Reshaping an antibody interface against a RelE/ParE family toxin

A tryptophan on a short helical stretch is the landmark of this site, with aliphatic side chains and several arginines around it. It belongs to the target, a RelE/ParE family toxin of a type II toxin-antitoxin system. The binder is an antibody Fv made of heavy and light variable domains.

Target sequence: MYRVEVKPSVWKDLRRLPAGMVARIRRWIDSLASNPFPNQCVKLSNAERLWRIRVGDYRIVYEVDTAARLVIVYYVRHRREVYRGI

Starting design: VH: QVQLQQSGPRLVRPSQTLSLTCAISGDSISHMWYAWSWIRQSPSRGLEWLGRTYSQSPEYNDYAVSVKSRITVNPDTSRNQFTLQLNSVTPEDTALYYCAREGLGDSDSPGTFRYWGQGTLVTVSS VL: QSALTQPASVSGSPGQSITISCTGTSSDFGSYGYVSWYQQHPDKAPKVLLYEVSKRASGVSSRFSGSKSGNTASLTISGLQAEDQADYHCSSYTSSGLIVFGGGTKLTVL

Folding the sequences together gives this model.
């Protein structure tokens, strides 16, 4: 099992979303503990450890450290938003 | 069953620090879909949220503007508890203090307080 | 942070319906208005009744319902009963991620 941690930006992003979408995103984040590489994950080409999952119009961006067995979720953003710093 | 058990002194002198502890059973303070909050109640102000800790990221704790300069909420993961420290208290800080579990998006939606401690009446007086 | 505005008291007779309002600013409610309602009997901690504006917490009677229009959330209690006599509080997640409560409403059942 991987340890899953979220950045505080995730909780701030989720409070701006409809409750049904929040529940879907939470379930995906929880599932990363048992499988950090589900079939629909995509590796971000300009980042060594960054991955994303599509959930409707939103994207979950996360990092996987396989040696430490750690998943870090960075943010949840609408597909039209510009990624910054990552 | 989730339970929040409060402890701490009931009388504090003005200018001193009010300190309270909330012990958690039946849940983990490190659960990523909950924050842990302090809320106080007085006849004149009603319920007033003071602040929360995000156990795993306490450097990002949030505090109410009215107390932000005087408050610290500290998680203690090894004891499964969290504390309130409120500095430089005045008689206006006299209130019934509660700890509560705050939902962040699990079965408890953001900002939902499902579990509360029993309450601690703190009097600030000389 | 300013408190949300609730009426100080409301009253009703058994079997009637009453509504308690909770008014703030757009920033008090944020984008989705994660509004909760709490019932508090004397000498007891608040107990959550509603969350997400209108969803009932487990074990809460369908006599309790909630709604929100613009910057006003409402709690409606239908079929008023003696045990409904209590204080009622609303709360919201602000746009800045803080929590704000209403001033509270004392409900008297006549």
């Amino acid at each position: 099992m991987y340890r899953v941690e979220v950045k505080p930006s995730v909780w701030k992003d989720l409070r701006r979303l409809p409750a049904g979408m929040v529940a879907r995103i939470r379930r995906w984040i929880d599932s990363l503990a048992s499988n950090p590489f589900p079939n629909q994950c995509v590796k971000l080409s300009n980042a060594e450890r960054l991955w994303r999952i599509r959930v409707g119009d939103y994207r979950i961006v996360y990092e996987v450290d396989t040696a430490a067995r750690l998943v870090i979720v960075y943010y949840v953003r609408h597909r039209r938003e510009v990624y910054r710093g990552i | 069953q989730v339970q929040l058990q409060q402890s701490g002194p009931r009388l504090v002198r003005p200018s001193q620090t009010l300190s309270l502890t909330c012990a958690i059973s039946g849940d983990s303070i490190s659960h990523m879909w909950y924050a842990w909050s302090w809320i106080r109640q007085s006849p004149s102000r009603g319920l007033e949220w003071l602040g929360r800790t995000y156990s795993q990221s306490p450097e990002y704790n949030d505090y109410a503007v009215s107390v932000k300069s005087r408050i610290t909420v500290n998680p203690d993961t090894s004891r499964n508890q969290f504390t309130l420290q409120l500095n430089s208290v005045t008689p206006e800080d006299t209130a019934l203090y509660y700890c509560a579990r705050e939902g962040l998006g699990d079965s408890d939606s953001p900002g939902t307080f499902r579990y509360w401690g029993q309450g601690t009446l703190v009097t600030v007086s000389s | 942070q300013s408190a949300l505005t609730q009426p100080a008291s409301v009253s009703g007779s058994p079997g009637q319906s009453i509504t308690i309002s909770c008014t703030g600013t757009s920033s008090d409610f944020g984008s989705y208005g994660y509004v909760s309602w709490y019932q508090q009997h004397p000498d007891k901690a608040p107990k959550v009744l509603l969350y997400e504006v209108s969803k009932r917490a487990s074990g809460v009677s369908s006599r309790f319902s909630g709604s929100k229009s613009g910057n006003t959330a409402s709690l409606t209690i239908s079929g008023l009963q003696a045990e409904d006599q209590a204080d009622y509080h609303c709360s919201s997640y602000t746009s800045s991620g803080l929590i704000v409560f209403g001033g509270g409403t004392k409900l008297t059942v006549l």

All structures and outcomes here come from prediction, and none is measured. Residues are numbered sequentially along each chain, without an antibody numbering scheme.

At the start, heavy Trp33, Tyr54 and Leu104 surround that tryptophan, target Trp11. Heavy Met32 lies against the target strand carrying Val4 and Val6, while light-chain tyrosines cover target Arg15 through Pro18.

We begin with heavy tyrosine 54 to valine and light tyrosine 32 to isoleucine. The binder with these substitutions is predicted to fall far short of the running best. Heavy Tyr54 normally meets target Trp11, and light Tyr32 covers target Arg16 through Pro18 with a hydrogen bond to the backbone. The variant has no reliable pose, but shorter, branched side chains plausibly cannot replace those rings.

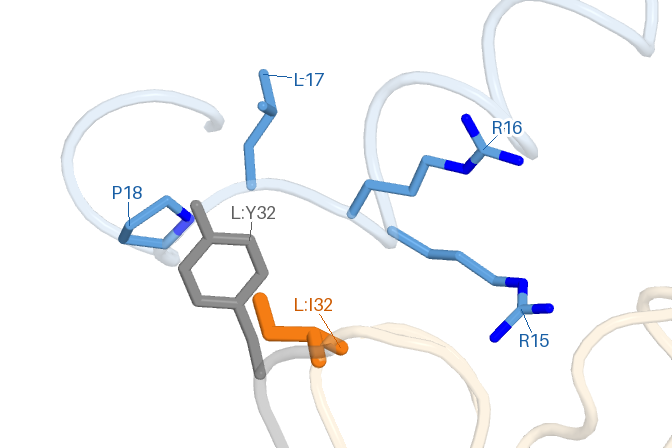
Light tyrosine 32 to isoleucine near target Arg15 through Pro18, with the old side chain gray, the new one orange and target residues blue. Here and below, any dashes link polar atoms that lie close in one sampled model; the text goes by what most predictions agree on, which may be fewer bonds.

Next come heavy serine 57 to isoleucine and light serine 96 to glutamine, which make for a much worse predicted binder. Heavy Ser57 only grazes target Val6 and Pro8, as light Ser96 does target Arg15. Such faint contacts do not explain the loss, and the variant's placement is uncertain.

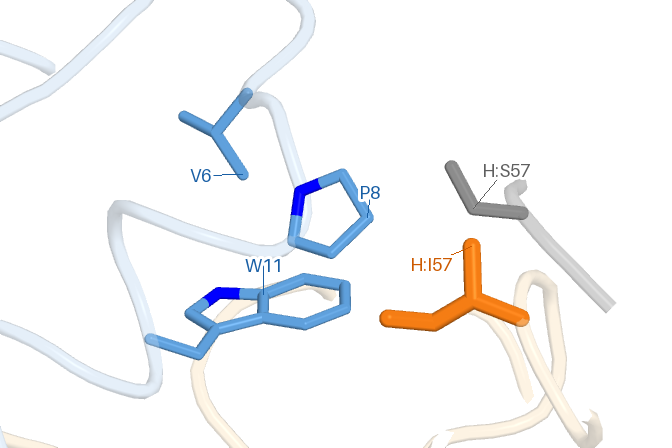
Heavy serine 57 to isoleucine near target Val6, Pro8 and Trp11.

For heavy aspartate 106 to proline with light serine 96 to glutamine, the model estimates sharply diminished binding. No dependable pose emerges. Proline cannot keep the aspartate's salt bridge to target Arg26 and may distort the third heavy-chain loop, though the glutamine, shared with the previous step, could also be responsible.

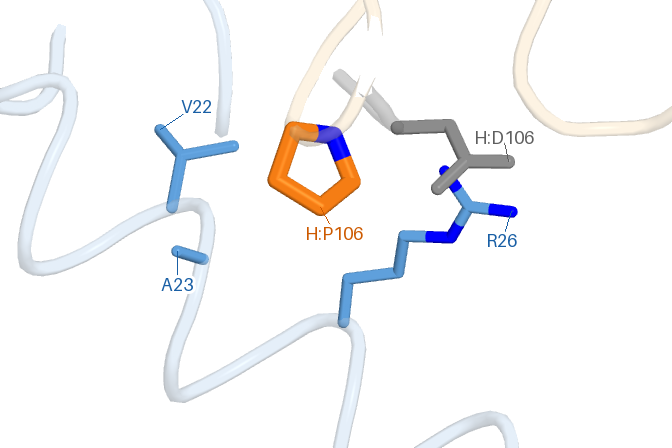
Heavy aspartate 106 to proline near target Val22, Ala23 and Arg26.

With heavy glycine 105 to leucine alone, predicted binding deteriorates greatly. The glycine just brushes target Val22 and Arg26, and the variant cannot be placed with confidence. The loop may need glycine's flexibility or lack room for a side chain.

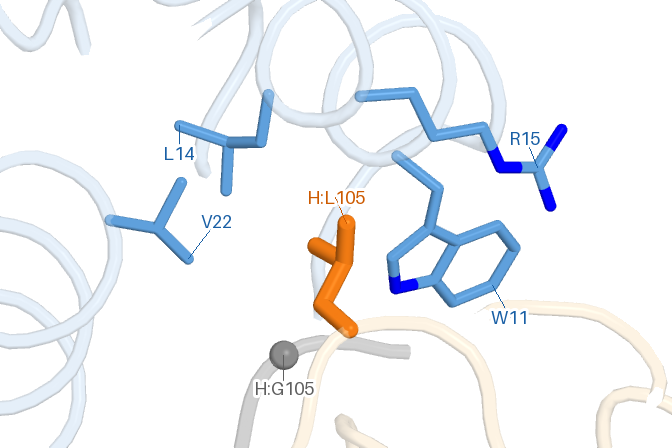
Heavy glycine 105 to leucine near target Trp11, Leu14, Arg15 and Val22.

Carrying heavy glycine 105 to asparagine and light tyrosine 32 to arginine, the binder is expected to be weaker than the running best. Its pose is again unresolved. Losing the glycine may hurt, as may putting a positive charge where the tyrosine rests on target Arg16.

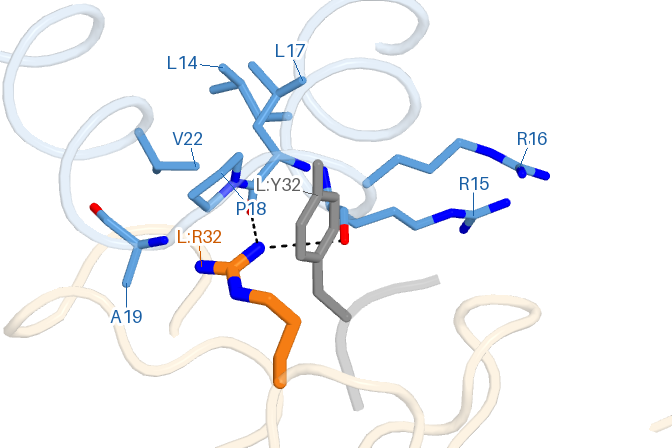
Light tyrosine 32 to arginine near target Leu14 through Ala19.

If the binder undergoes heavy serine 57 to glutamate and light tyrosine 93 to tryptophan, its complex is predicted to form less readily. One substitution adds charge near nonpolar target Val6 and Pro8, and the other enlarges the ring against target Arg15. Without a trustworthy pose, either remains a possible cause.

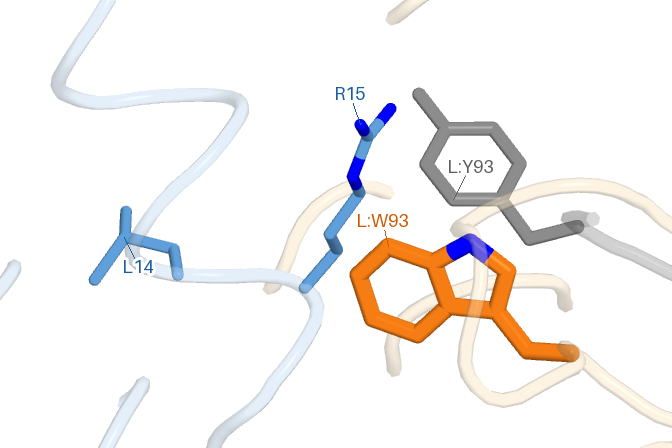
Light tyrosine 93 to tryptophan near target Leu14 and Arg15.

The binder with heavy glutamine 56 to arginine and heavy leucine 104 to tryptophan is predicted to outbind the running best. Where the leucine reaches only target Trp11, heavy Trp104 also meets target Leu14, Arg15 and Val22 and makes a backbone hydrogen bond to target Arg26. The broad indole seems to suit this largely nonpolar patch. Heavy Arg56 turns a marginal contact with target Glu5 into a salt bridge, although it approaches the like charge of target Arg3.

The neighbours adjust too. Heavy Trp33 trades target Trp11 for Val6, heavy Ala35 picks up target Trp11, and heavy Asp106 loses its salt bridge. The two substitutions cannot be credited separately, and both are carried forward.

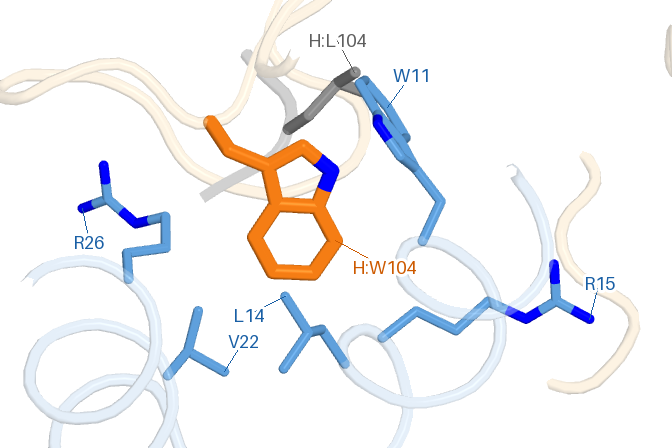
Heavy leucine 104 to tryptophan among target Trp11, Leu14, Arg15, Val22 and Arg26.

Heavy tryptophan 104 to leucine with light tyrosine 93 to glutamate makes for a far worse binder in the model. No pose is convincing. Leucine presumably gives up the indole's wide coverage, so this step says little about an acid beside target Arg15.

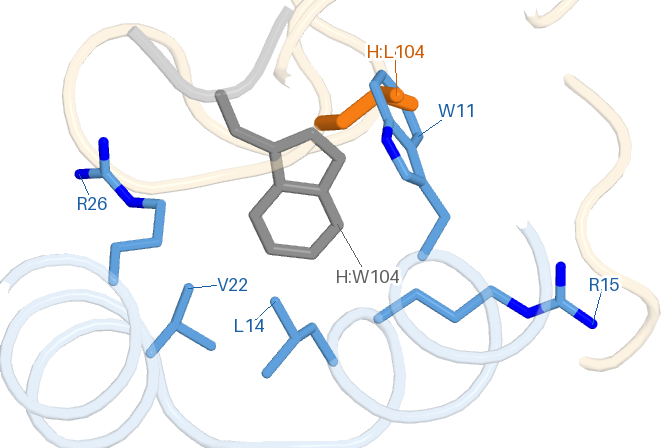
Heavy tryptophan 104 to leucine near target Trp11, Val22 and Arg26, with the variant laid onto the earlier design's pose.

For heavy proline 110 to glutamine with light tyrosine 93 to aspartate, the model estimates a boost in binding. The proline has no lasting contact, whereas heavy Gln110 lies against target Trp11 and Arg15. Light Asp93 replaces ring packing on target Arg15 with a salt bridge, a natural match for that positive charge. Meanwhile heavy Trp104 shifts its packing from target Arg15 to Arg26, and light Tyr34 loses a hydrogen bond to the backbone of target Leu17. Either substitution may drive the gain, and both join the running best.

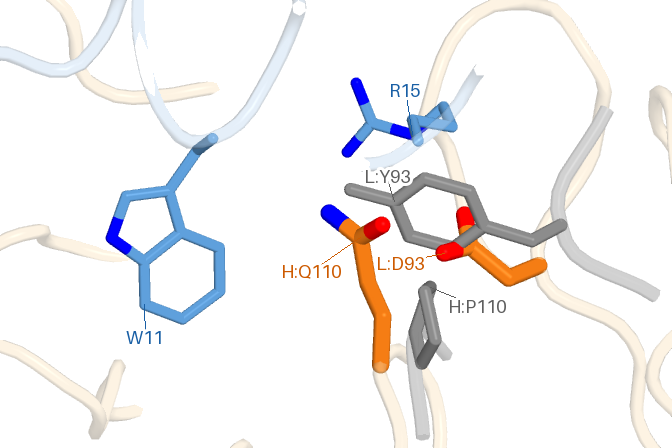
Heavy proline 110 to glutamine and light tyrosine 93 to aspartate beside target Trp11 and Arg15.

With heavy tryptophan 33 to lysine, predicted binding deteriorates severely. The tryptophan spans target Val6, Leu14, Arg26 and Ile29 and hydrogen-bonds to target Asp30. The variant's pose is uncertain, but a slender, charged lysine is probably a poor fit for so much hydrophobic surface.

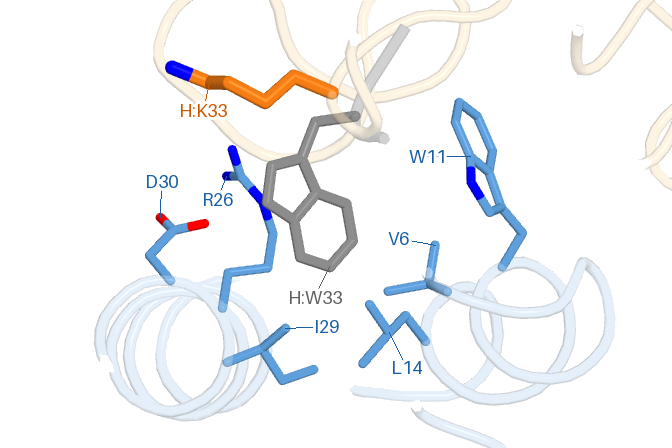
Heavy tryptophan 33 to lysine near target Leu14, Arg26, Ile29 and Asp30, with the variant laid onto the earlier design's pose.

Carrying heavy methionine 32 to tyrosine, the binder is expected to be stronger than the running best. The tyrosine keeps contact with target Val4, Val6 and Asp30, adds target Glu5, and forms a hydrogen bond to that aspartate. This apparently outweighs losing contact with target Ile29 and a backbone hydrogen bond to target Trp11. The substitution is kept.

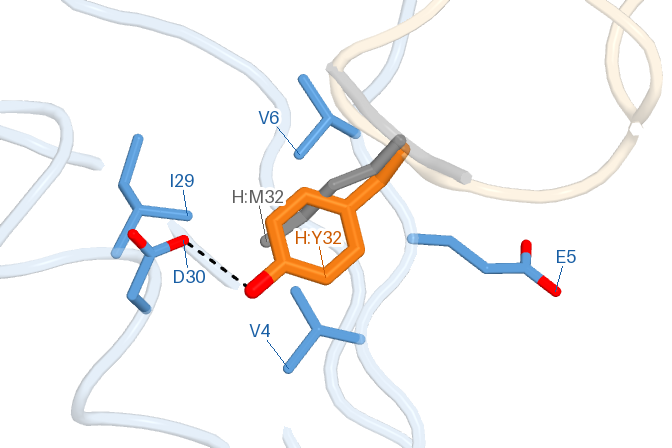
Heavy methionine 32 to tyrosine near target Val4, Glu5, Val6, Ile29 and Asp30.

If the binder undergoes heavy serine 30 to threonine and light serine 95 to tyrosine, the modelled complex forms less readily. Heavy position 30 has no steady partner either way, and light position 95 merely swaps a glancing contact with target Arg15 for one with Arg16. The contacts leave this loss unexplained.

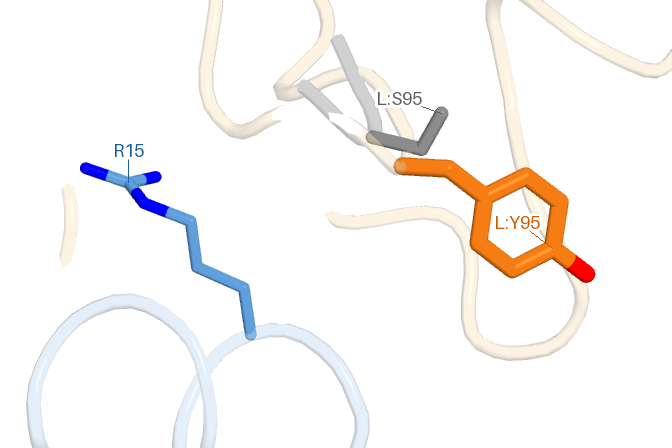
Light serine 95 to tyrosine near target Arg15.

The binder with heavy tryptophan 104 to leucine and light serine 96 to phenylalanine is predicted to underperform the running best by a wide margin. Leucine retains target Trp11 but loses target Val22 and Arg26, including the backbone hydrogen bond. Heavy Ala35 and Arg56 lose packing as well. Light position 96 makes no stable contact before or after, so the leucine is the likelier cause.

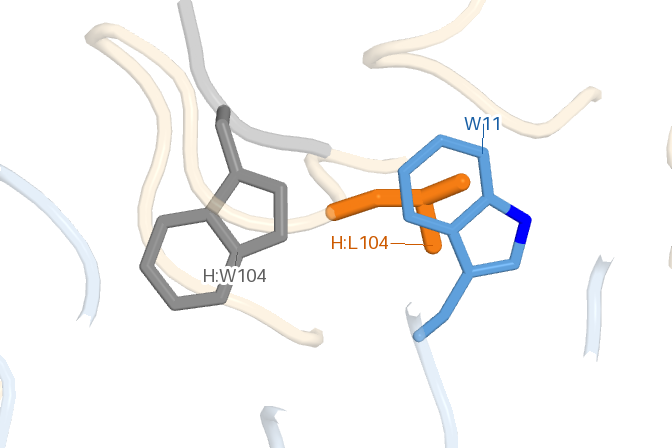
Heavy tryptophan 104 to leucine beside target Trp11, with the old binder laid onto the new pose.

Heavy tyrosine 32 to phenylalanine makes for a worse predicted binder. The ring still rests on target Val4 and Val6, but contact with target Glu5 and Asp30 disappears, along with the hydrogen bond. Because only a hydroxyl is removed, this step is good evidence that the polar tip matters.

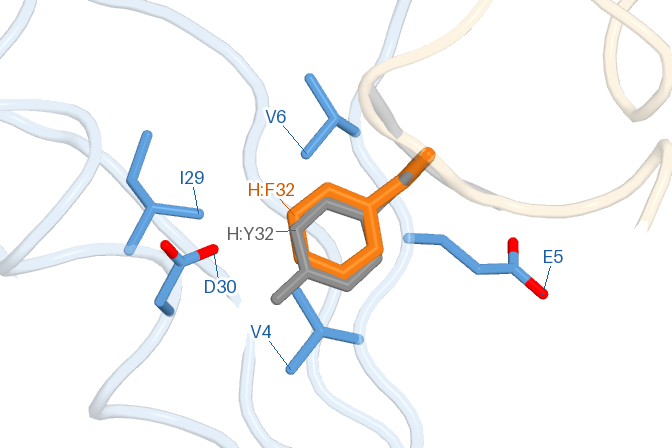
Heavy tyrosine 32 to phenylalanine near target Val4, Glu5, Val6 and Asp30.

For heavy tyrosine 32 to isoleucine with heavy tryptophan 104 to leucine, the model estimates greatly diminished binding. The isoleucine regains a backbone hydrogen bond to target Trp11 but packs against target Val6 alone, and the leucine touches only target Trp11. New contacts elsewhere, including heavy Gln110 bonding to the backbone of target Leu14, seem unable to make up for both rings.

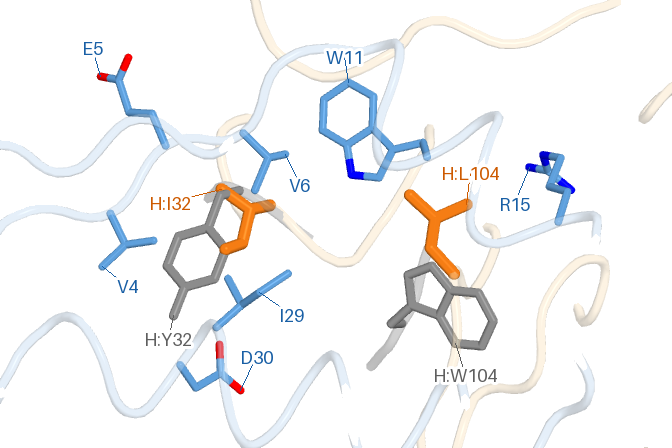
Heavy tyrosine 32 to isoleucine and heavy tryptophan 104 to leucine near target Val6, Trp11, Arg15 and Asp30.

With light tyrosine 32 to arginine alone, computed binding deteriorates. The side chain leaves target Arg16, Leu17 and Pro18 for target Arg15, whose backbone gains a hydrogen bond from light Ser31. Uncovering the target loop is the probable cost, perhaps compounded by repulsion among arginines.

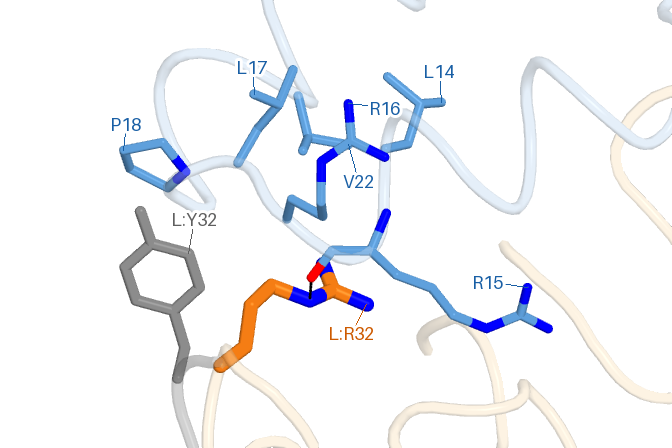
Light tyrosine 32 to arginine near target Arg15, Arg16, Leu17 and Pro18.

Carrying heavy tyrosine 32 to methionine and light glycine 33 to asparagine, the binder is expected to be weaker than the running best. Methionine recovers target Ile29 but gives up target Glu5 and the hydrogen bond to target Asp30. That fits the earlier preference for tyrosine, although the asparagine, which finds no steady partner, could contribute indirectly.

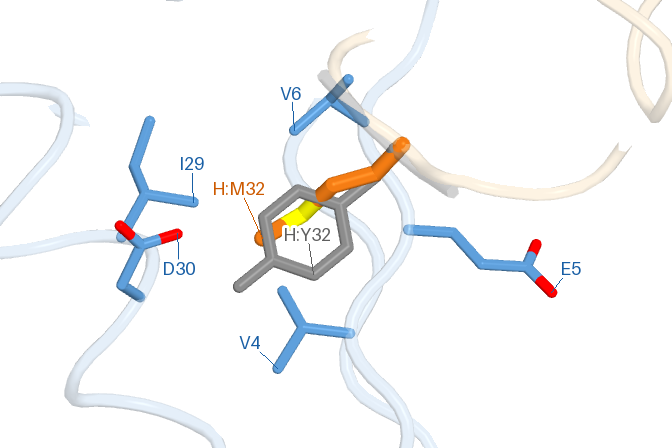
Heavy tyrosine 32 to methionine near target Val4, Glu5, Val6, Ile29 and Asp30.

The best design overall differs from the start by heavy Tyr32, Arg56, Trp104 and Gln110 and by light Asp93. It has a confidently modelled interface and is predicted to bind far better than the starting design.

Final design: VH: QVQLQQSGPRLVRPSQTLSLTCAISGDSISHYWYAWSWIRQSPSRGLEWLGRTYSRSPEYNDYAVSVKSRITVNPDTSRNQFTLQLNSVTPEDTALYYCAREGWGDSDSQGTFRYWGQGTLVTVSS VL: QSALTQPASVSGSPGQSITISCTGTSSDFGSYGYVSWYQQHPDKAPKVLLYEVSKRASGVSSRFSGSKSGNTASLTISGLQAEDQADYHCSSDTSSGLIVFGGGTKLTVL

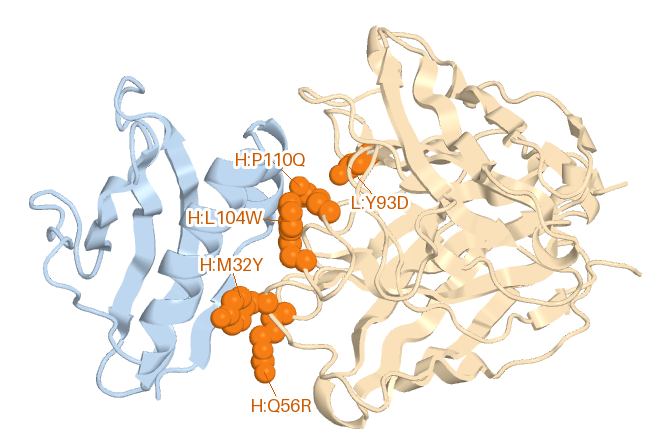
The whole final complex, with the target pale blue, the binder pale orange and side chains that differ from the start as orange spheres.

Against this target, the predictions favor an interface built on large aromatic side chains. Heavy Trp104 covers target Trp11, Val22 and Arg26, while heavy Trp33 and Tyr32 each combine hydrophobic packing with a hydrogen bond to target Asp30. Light Tyr32 covers the target loop at Leu17 and Pro18. Around these, the favored design has polar partners: light Asp93 for target Arg15, heavy Gln110 for target Trp11 and Arg15, and heavy Arg56 against target Glu5, though that salt bridge does not persist. Support for these three comes only from paired substitutions.

The predictions argue against shrinking the aromatic anchors, removing the hydroxyl of heavy Tyr32, replacing heavy Gly105, or putting a positive charge at heavy position 33 or light position 32. Variants that enlarge the serines at the rim also fare worse, though always alongside another change, so those are best left small.